User: This site on the Gp16 family phage-associated protein from Stenotrophomonas is crowded with arginines and lysines around a tryptophan and a leucine. How does a binder accommodate all that positive charge while covering the greasy patch?

Target: MSKPVLKTAPQVREELDRQGISIAEFARTHNLDKRATWLVLSGRNKGRRGEAHKAAVVLGIKAGTVDPASN

Starting minibinder: EDYDFDEDSKELKEITEKIIDRVGRKLGLSEDEMYEYVYNLLDRFIKEEGITSVEELVEKLRDPNSPFYAILVKPN

Folding the sequences together gives this model.
């Protein structure tokens, strides 16, 4: 079993585009804050903490854990 | 340029979301395009005004001389 490989923000944006899924829709589906998700994917937020960290981990850009109860 | 648009300021979130919504309606942009357009304008504004904190940005966006003021207060 190979481990998941981290993606870059441009790679994730390309994947969503190929699927016809907007960033807003992805965030809604995954219970993420839309603004934070967009800022992370645009490179304007580094995903260090809070909703931006959660989004970065769910997107596969950053390694880490997300506590479902922190929602 | 090294500041974060993180969620520690309720005022900044409210202001930016209002700007995004109103600009997007006017231009007919998709939600993703709205974010890109508005944040590119904000990046330029931040650089031109020499803004270094979230508090300063909120203050400047609410300034009556700001290019964003009319967007924030204009009726429908």
């Amino acid at each position: 079993m190979s481990k998941p490989v981290l993606k870059t923000a441009p790679q994730v944006r390309e994947e969503l585009d190929r699927q016809g899924i907007s960033i807003a829709e992805f965030a809604r589906t995954h219970n993420l804050d839309k603004r934070a998700t967009w800022l992370v994917l645009s490179g304007r937020n580094k995903g260090r903490r809070g909703e931006a960290h959660k989004a970065a981990v769910v997107l596969g850009i950053k390694a880490g854990t997300v506590d479902p109860a922190s929602n | 340029e090294d500041y974060d648009f993180d969620e520690d300021s309720k005022e900044l979130k409210e202001i930016t979301e209002k700007i995004i919504d109103r600009v997007g309606r006017k231009l007919g942009l998709s939600e993703d395009e709205m974010y890109e357009y508005v944040y590119n304008l904000l990046d330029r504004f931040i650089k031109e005004e020499g803004i270094t904190s979230v508090e300063e940005l909120v203050e400047k966006l609410r300034d009556p001389n700001s290019p964003f003021y009319a967007i924030l207060v204009k009726p429908n």

Model: It begins with acidic and aromatic side chains, presented from an N-terminal loop and two helices. Every structure and binding outcome here is computed, and none is measured. Each candidate edits the reference, meaning the best binder so far.

User: The binder's Lys13, in helix 1, forms a salt bridge with target Asp33 and rests against Arg35. Is tyrosine in its place good or bad for binding?

Model: Neither, by prediction, so the reference stays. Tyr13 keeps the Arg35 contact and adds a backbone hydrogen bond, while binder Glu17 pairs with that arginine, perhaps offsetting the lost bridge.

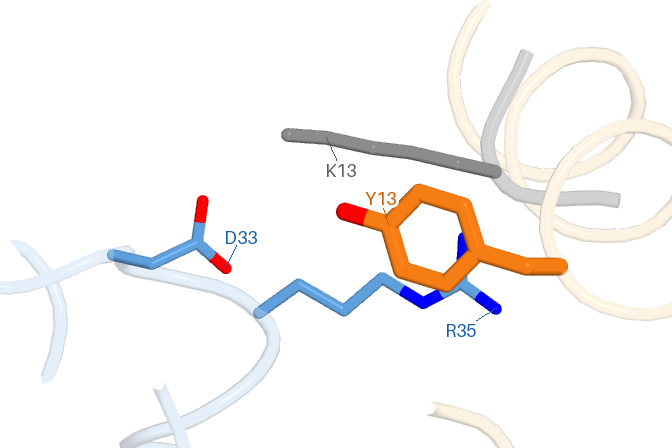
Tyrosine (orange) in place of Lys13 (gray), with target Asp33 and Arg35 (blue). Here and below, any dashes link polar atoms that lie close in one sampled model; the description keeps to bonds found in a majority of the models.

User: In helix 2, Asp32 touches target Ser22 and hydrogen-bonds to Ile23's backbone. Binder Tyr39 bonds to target Arg35 and lies against Trp38, Leu39 and Arg44. Does a candidate with arginine in place of Asp32 and serine in place of Tyr39 outperform the reference?

Model: No, it is predicted to underperform, and no reliable pose emerges. Reversing the charge or removing the ring could be responsible.

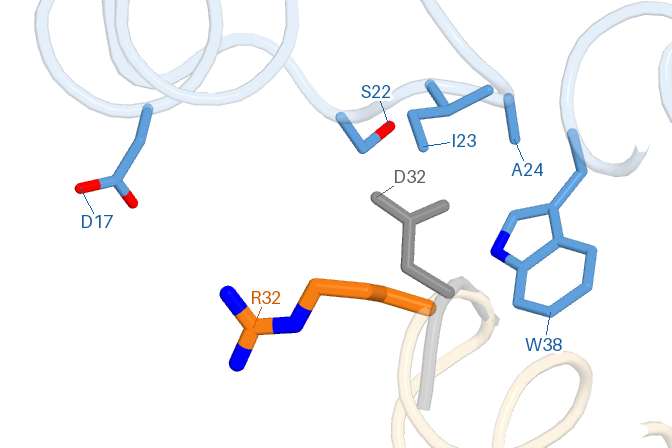
Arginine in place of Asp32, overlaid on the earlier pose near target Ser22, Ile23 and Ala24.

User: The loop's Phe5 sits against target Leu39 and Arg44. Is binding gained or reduced with tryptophan in its place?

Model: Gained, in the model, making this the reference. Trp5 lies against Arg44 and has a backbone hydrogen bond with target Asn45. Its electron-rich ring may suit the positive arginine.

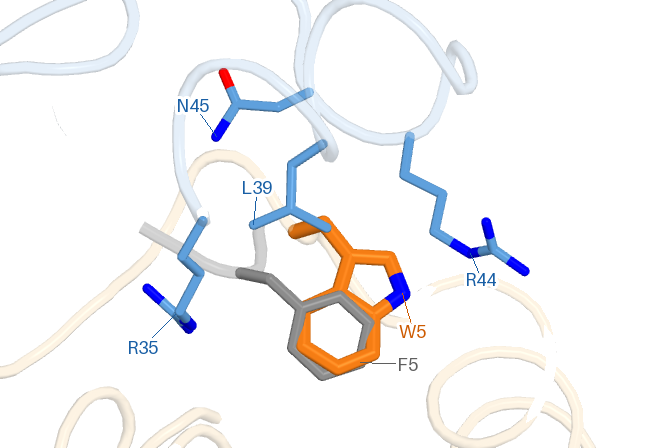
Tryptophan in place of Phe5, with target Leu39, Arg44 and Asn45.

User: Glu7, in the loop, only grazes target Arg49. With aspartate in its place, and phenylalanine in place of the Arg35-bonded Tyr39, how does the binder compare?

Model: It is expected to bind comparably, and neither edit is kept. Asp7 has no lasting contact. Phe39 loses the hydrogen bond but retains the packing, suggesting that the hydroxyl contributes little.

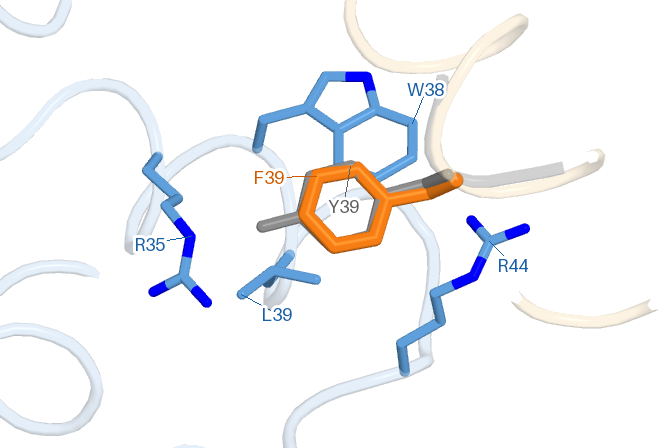
Phenylalanine in place of Tyr39, with target Arg35, Trp38, Leu39 and Arg44.

User: Thr16, in helix 1, hydrogen-bonds to target Arg35, and Glu36, in helix 2, brushes target Trp38. Good or bad: tyrosine in place of Thr16 with aspartate in place of Glu36?

Model: Very bad for predicted binding, with no dependable pose. Tyrosine might crowd Arg35, though the two edits cannot be separated.

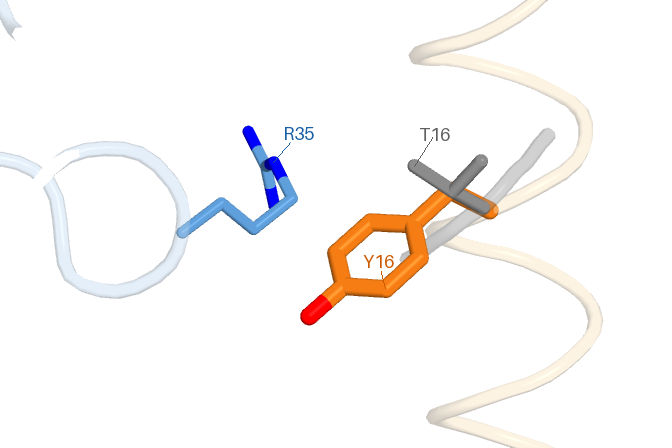
Tyrosine in place of Thr16, with target Arg35.

User: Glu1 has no regular target partner. Does serine in its place, with glutamine in place of the Arg35-bonded Thr16, outperform the reference?

Model: Yes, by prediction, and both edits carry forward. Gln16 still bonds to Arg35, while binder Tyr39 trades packing against target Arg44 for a backbone hydrogen bond. Glutamine's reach may improve the geometry, but its share is not isolated.

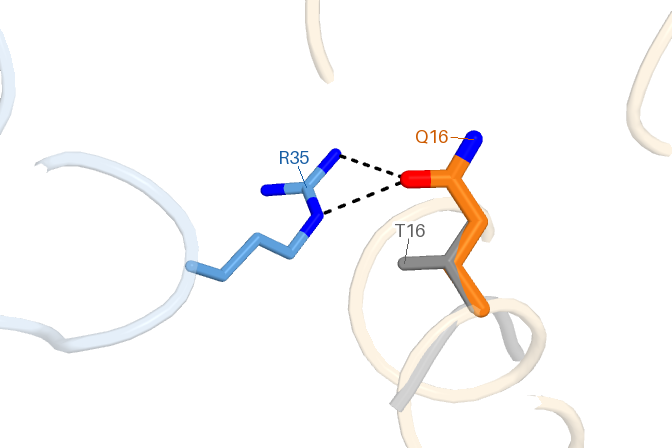
Glutamine in place of Thr16, with target Arg35.

User: Tyr39 now bonds with target Arg35 and Arg44 and covers Trp38 and Leu39. Is binding gained or reduced with phenylalanine in its place?

Model: Neither; predicted binding is unchanged, and tyrosine stays. Phe39 keeps only the Leu39 contact, so the contacts do not readily explain the tie.

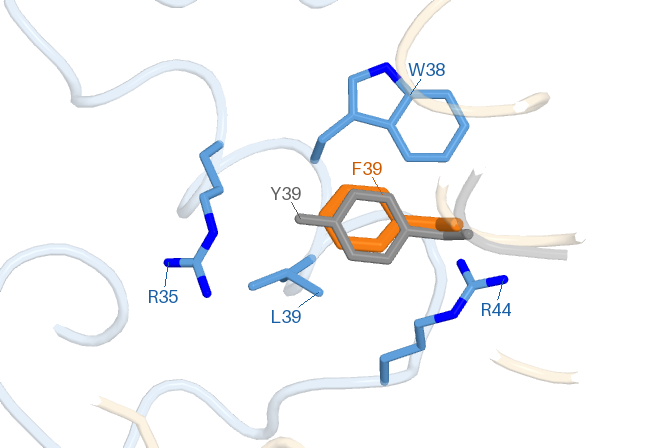
Phenylalanine in place of Tyr39, beside target Arg35, Trp38, Leu39 and Arg44.

User: Leu12, in helix 1, scarcely reaches target Arg35. With tyrosine in its place, how does the binder compare?

Model: It is modelled to bind far worse and cannot be placed with confidence. So faint a contact hardly explains that; the larger ring may disturb the binder's own packing.

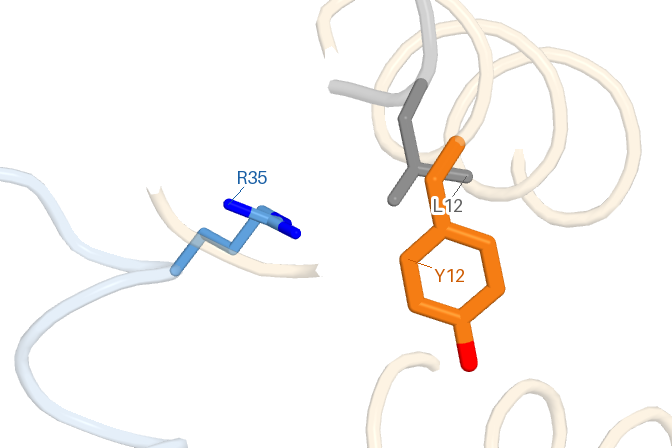
Tyrosine in place of Leu12, with target Arg35.

User: Asp32 now hydrogen-bonds to the backbone of target Ile23 and Ala24. Is asparagine in its place good or bad?

Model: Bad, the prediction says. Asn32 loses those bonds and touches target Trp38, which binder Tyr39 leaves. Binder Asp43 also loses its bridge to target Arg44. A charged carboxylate probably accepts bonds from backbone NH groups better than a neutral amide does.

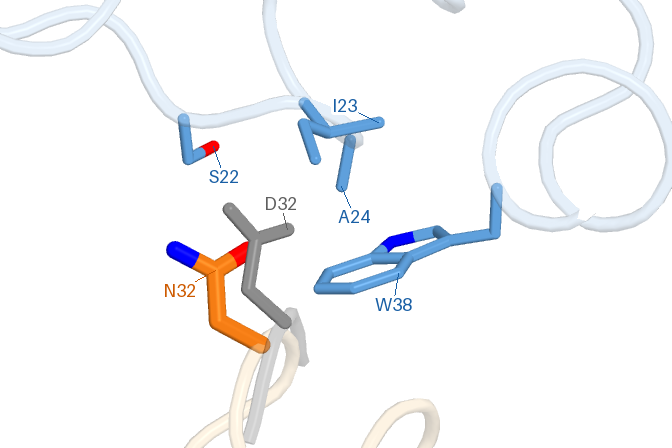
Asparagine in place of Asp32, with target Ser22, Ile23, Ala24 and Trp38.

User: Trp5 currently contacts target Leu39, Arg44 and Asn45, while Ser53, in another binder loop, has no steady partner. Does tyrosine in place of Trp5, with threonine in place of Ser53, outperform the reference?

Model: Yes, it is predicted to, and it becomes the reference. Tyr5 keeps the Arg44 packing and Asn45 backbone bond. Binder Asp6 gains bonds to the backbone of target Gly47 and Arg48, and binder Tyr39 returns to packing against Arg44. The smaller ring may let the loop settle, though Thr53, still off the interface, could help indirectly.

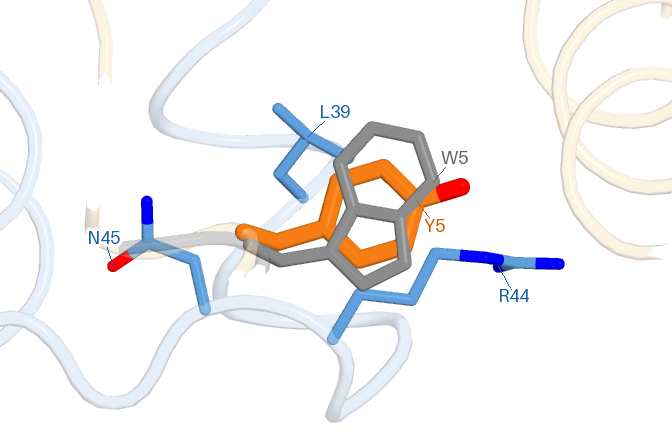
Tyrosine in place of Trp5, with target Leu39, Arg44 and Asn45.

User: Here Tyr39 bonds to target Arg35 and covers Trp38, Leu39 and Arg44. Is binding gained or reduced with phenylalanine in its place?

Model: Neither, as computed, so the reference holds. The ring packs as before, which apparently suffices even though binder Asp6 loses its new backbone bonds.

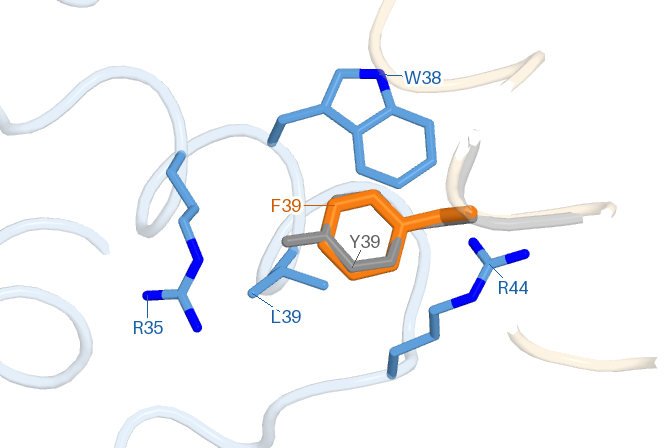
Phenylalanine in place of Tyr39, among target Arg35, Trp38, Leu39 and Arg44.

User: With alanine in place of Gln16, which hydrogen-bonds to target Arg35, how does the binder compare?

Model: It is predicted to bind worse. Ala16 hardly reaches Arg35, and the binder's loop loses bonds to target Gly47, Arg48 and Arg49. This position seems to need a polar group that reaches the arginine.

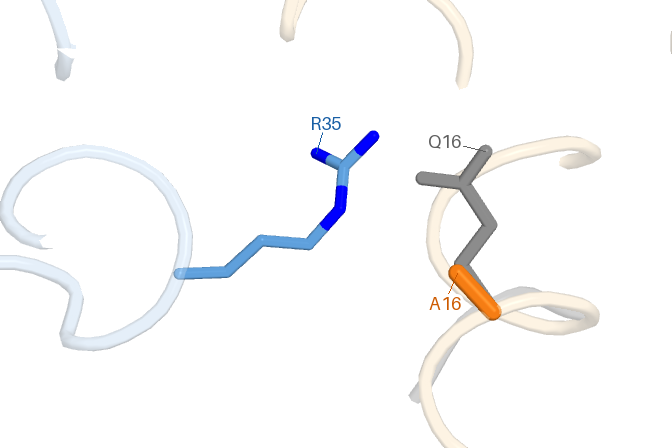
Alanine in place of Gln16, with target Arg35.

User: Glu7 now forms a salt bridge with target Arg49, while Lys18, in helix 1, has no stable target contact. Good or bad: aspartate in place of Glu7 with arginine in place of Lys18?

Model: Bad, in the model. Neither new residue engages the target, and binder Tyr5 and Asp6 lose bonds to target Asn45 and Lys46, respectively. The loop may be shifting, though either edit could contribute.

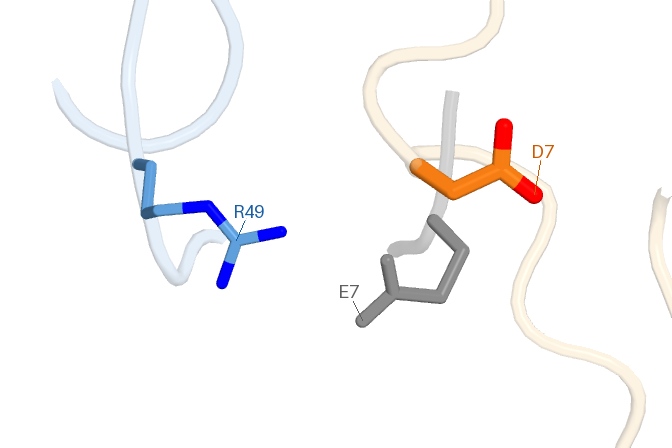
Aspartate in place of Glu7, with target Arg49.

User: Glu36 and Tyr39 both lean on target Trp38. Does lysine in place of Glu36, with phenylalanine in place of Tyr39, outperform the reference?

Model: No, they are expected to perform alike, and neither edit is kept. Both residues still touch Trp38. Position 36 probably packs through its methylene groups, which lysine also supplies.

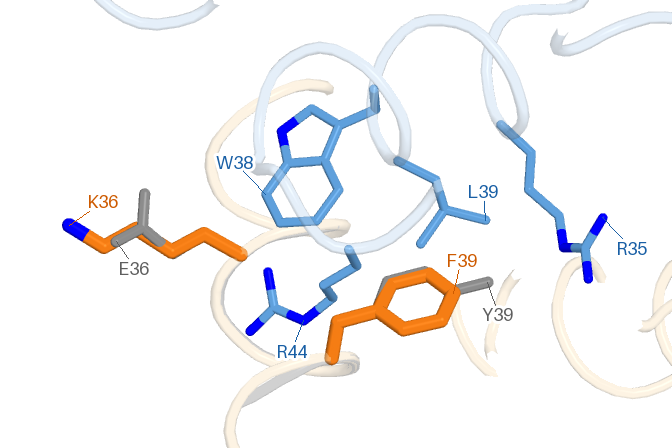
Lysine in place of Glu36 and phenylalanine in place of Tyr39, with target Arg35, Trp38, Leu39 and Arg44.

User: Is binding gained or reduced with just aspartate in place of Glu7, the partner of target Arg49?

Model: Reduced, by prediction. Asp7 only skims Arg49. The shorter side chain may hold its charge awkwardly in this acidic loop, so the lost bridge need not be the whole cause.

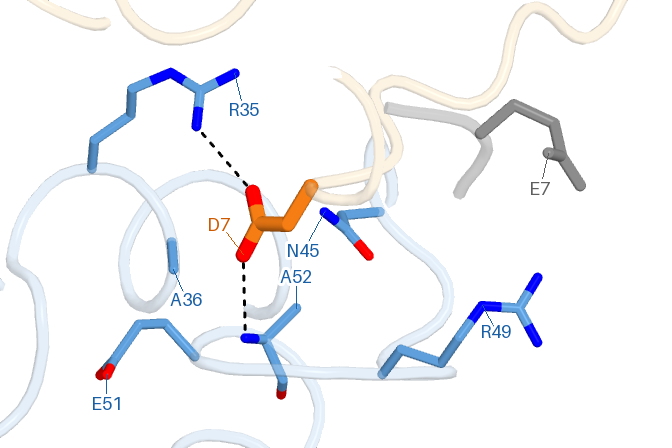
Aspartate in place of Glu7, with the earlier binder overlaid on the new pose near target Asn45, Arg49 and Glu51.

User: Lys13 bridges to target Asp33 and touches Arg35, while binder Glu17 sits near the like-charged Asp33. With arginine in place of Lys13 and phenylalanine in place of Glu17, how does the binder compare?

Model: Its computed binding is far worse, with no trustworthy pose. Any relief of repulsion may be outweighed by added bulk on helix 1, but neither edit can be singled out.

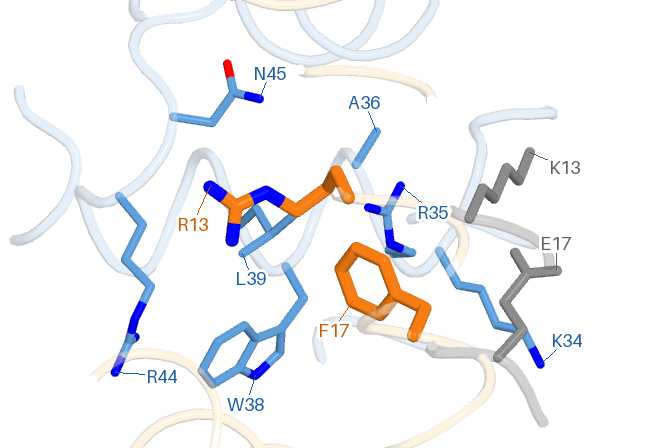
Arginine in place of Lys13 and phenylalanine in place of Glu17, overlaid on the earlier pose near target Lys34, Arg35 and Trp38.

User: Good or bad: leucine in place of Asp32, which holds the backbone of target Ile23 and Ala24?

Model: Very bad, as modelled. Leu32 merely brushes target Ile23 and Trp38, and the binder's loop contacts rearrange. Leucine resembles aspartate in shape but its side chain cannot accept hydrogen bonds, which likely removes an anchor.

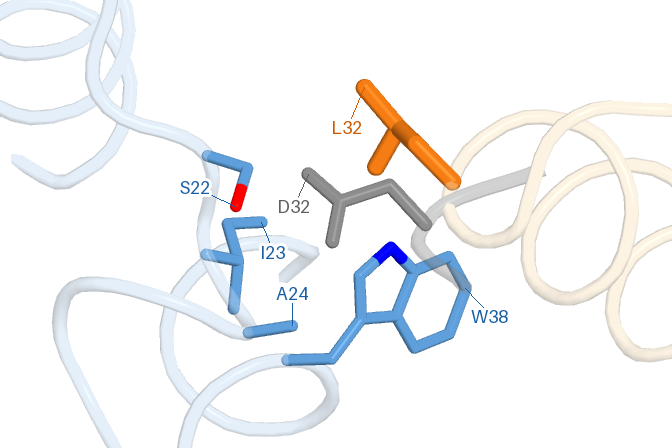
Leucine in place of Asp32, with target Ser22, Ile23, Ala24 and Trp38.

User: Asp4 and Glu7 bridge to target Arg48 and Arg49. Does serine in place of Asp4, with asparagine in place of Glu7, outperform the reference?

Model: No, they are predicted to perform alike, so the reference stands. Both bridges vanish, along with some contacts of binder Asp6. The contacts leave this unexplained, although exposed salt bridges often contribute little in water.

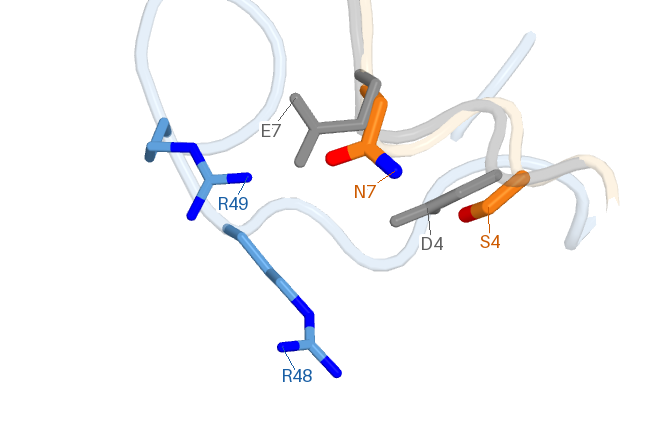
Serine in place of Asp4 and asparagine in place of Glu7, with target Arg48 and Arg49.

User: Tyr35, in helix 2, nestles against target Lys34, Arg35 and Trp38, and binder Glu36 also touches Trp38. Is binding gained or reduced with methionine in place of Tyr35 and phenylalanine in place of Glu36?

Model: Greatly reduced, by prediction, and the pose is uncertain. Losing the flat ring or crowding Trp38 with a new one could each be the cause.

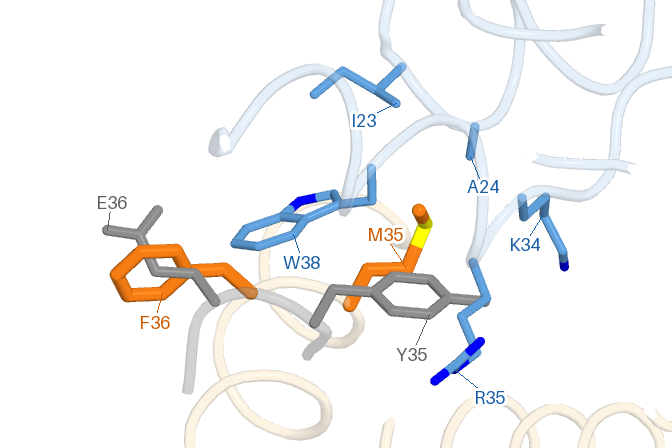
Methionine in place of Tyr35 and phenylalanine in place of Glu36, with target Lys34, Arg35 and Trp38.

User: Which design is best overall?

Model: The one with serine in place of Glu1, tyrosine in place of Phe5, glutamine in place of Thr16 and threonine in place of Ser53. It is predicted to bind far better than the start, with a confidently modelled interface.

Its sequence: SDYDYDEDSKELKEIQEKIIDRVGRKLGLSEDEMYEYVYNLLDRFIKEEGITTVEELVEKLRDPNSPFYAILVKPN

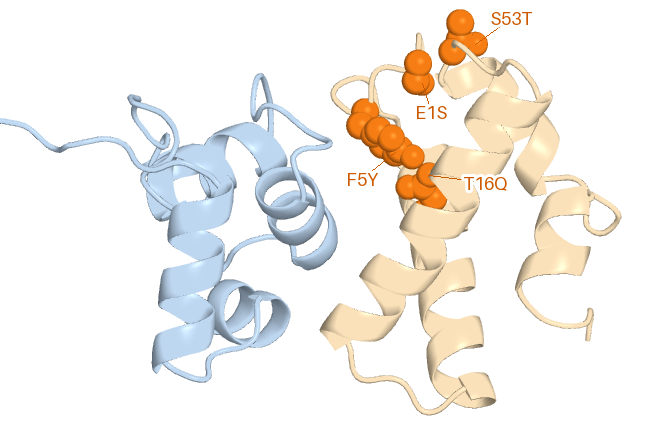
The whole complex, with the target pale blue, the binder pale orange and side chains that differ from the start as orange spheres.

User: What does this target want from a binder?

Model: The predictions favor aspartate at binder position 32, holding the backbone of target Ile23 and Ala24, and a hydrogen-bonding side chain such as glutamine at 16, reaching target Arg35. They favor tyrosine at 5 against target Arg44, and probably rings at 35 and 39 around target Trp38, although those rings are removed only in paired edits. Phenylalanine serves as well as tyrosine at 39.

Loop acids complement target Arg48 and Arg49, but those at 4 and 7 appear jointly replaceable by neutral polar residues. The predictions disfavor asparagine or leucine at 32, alanine at 16, aspartate at 7 once glutamate there engages Arg49, and new aromatic bulk on helix 1, most clearly at 12.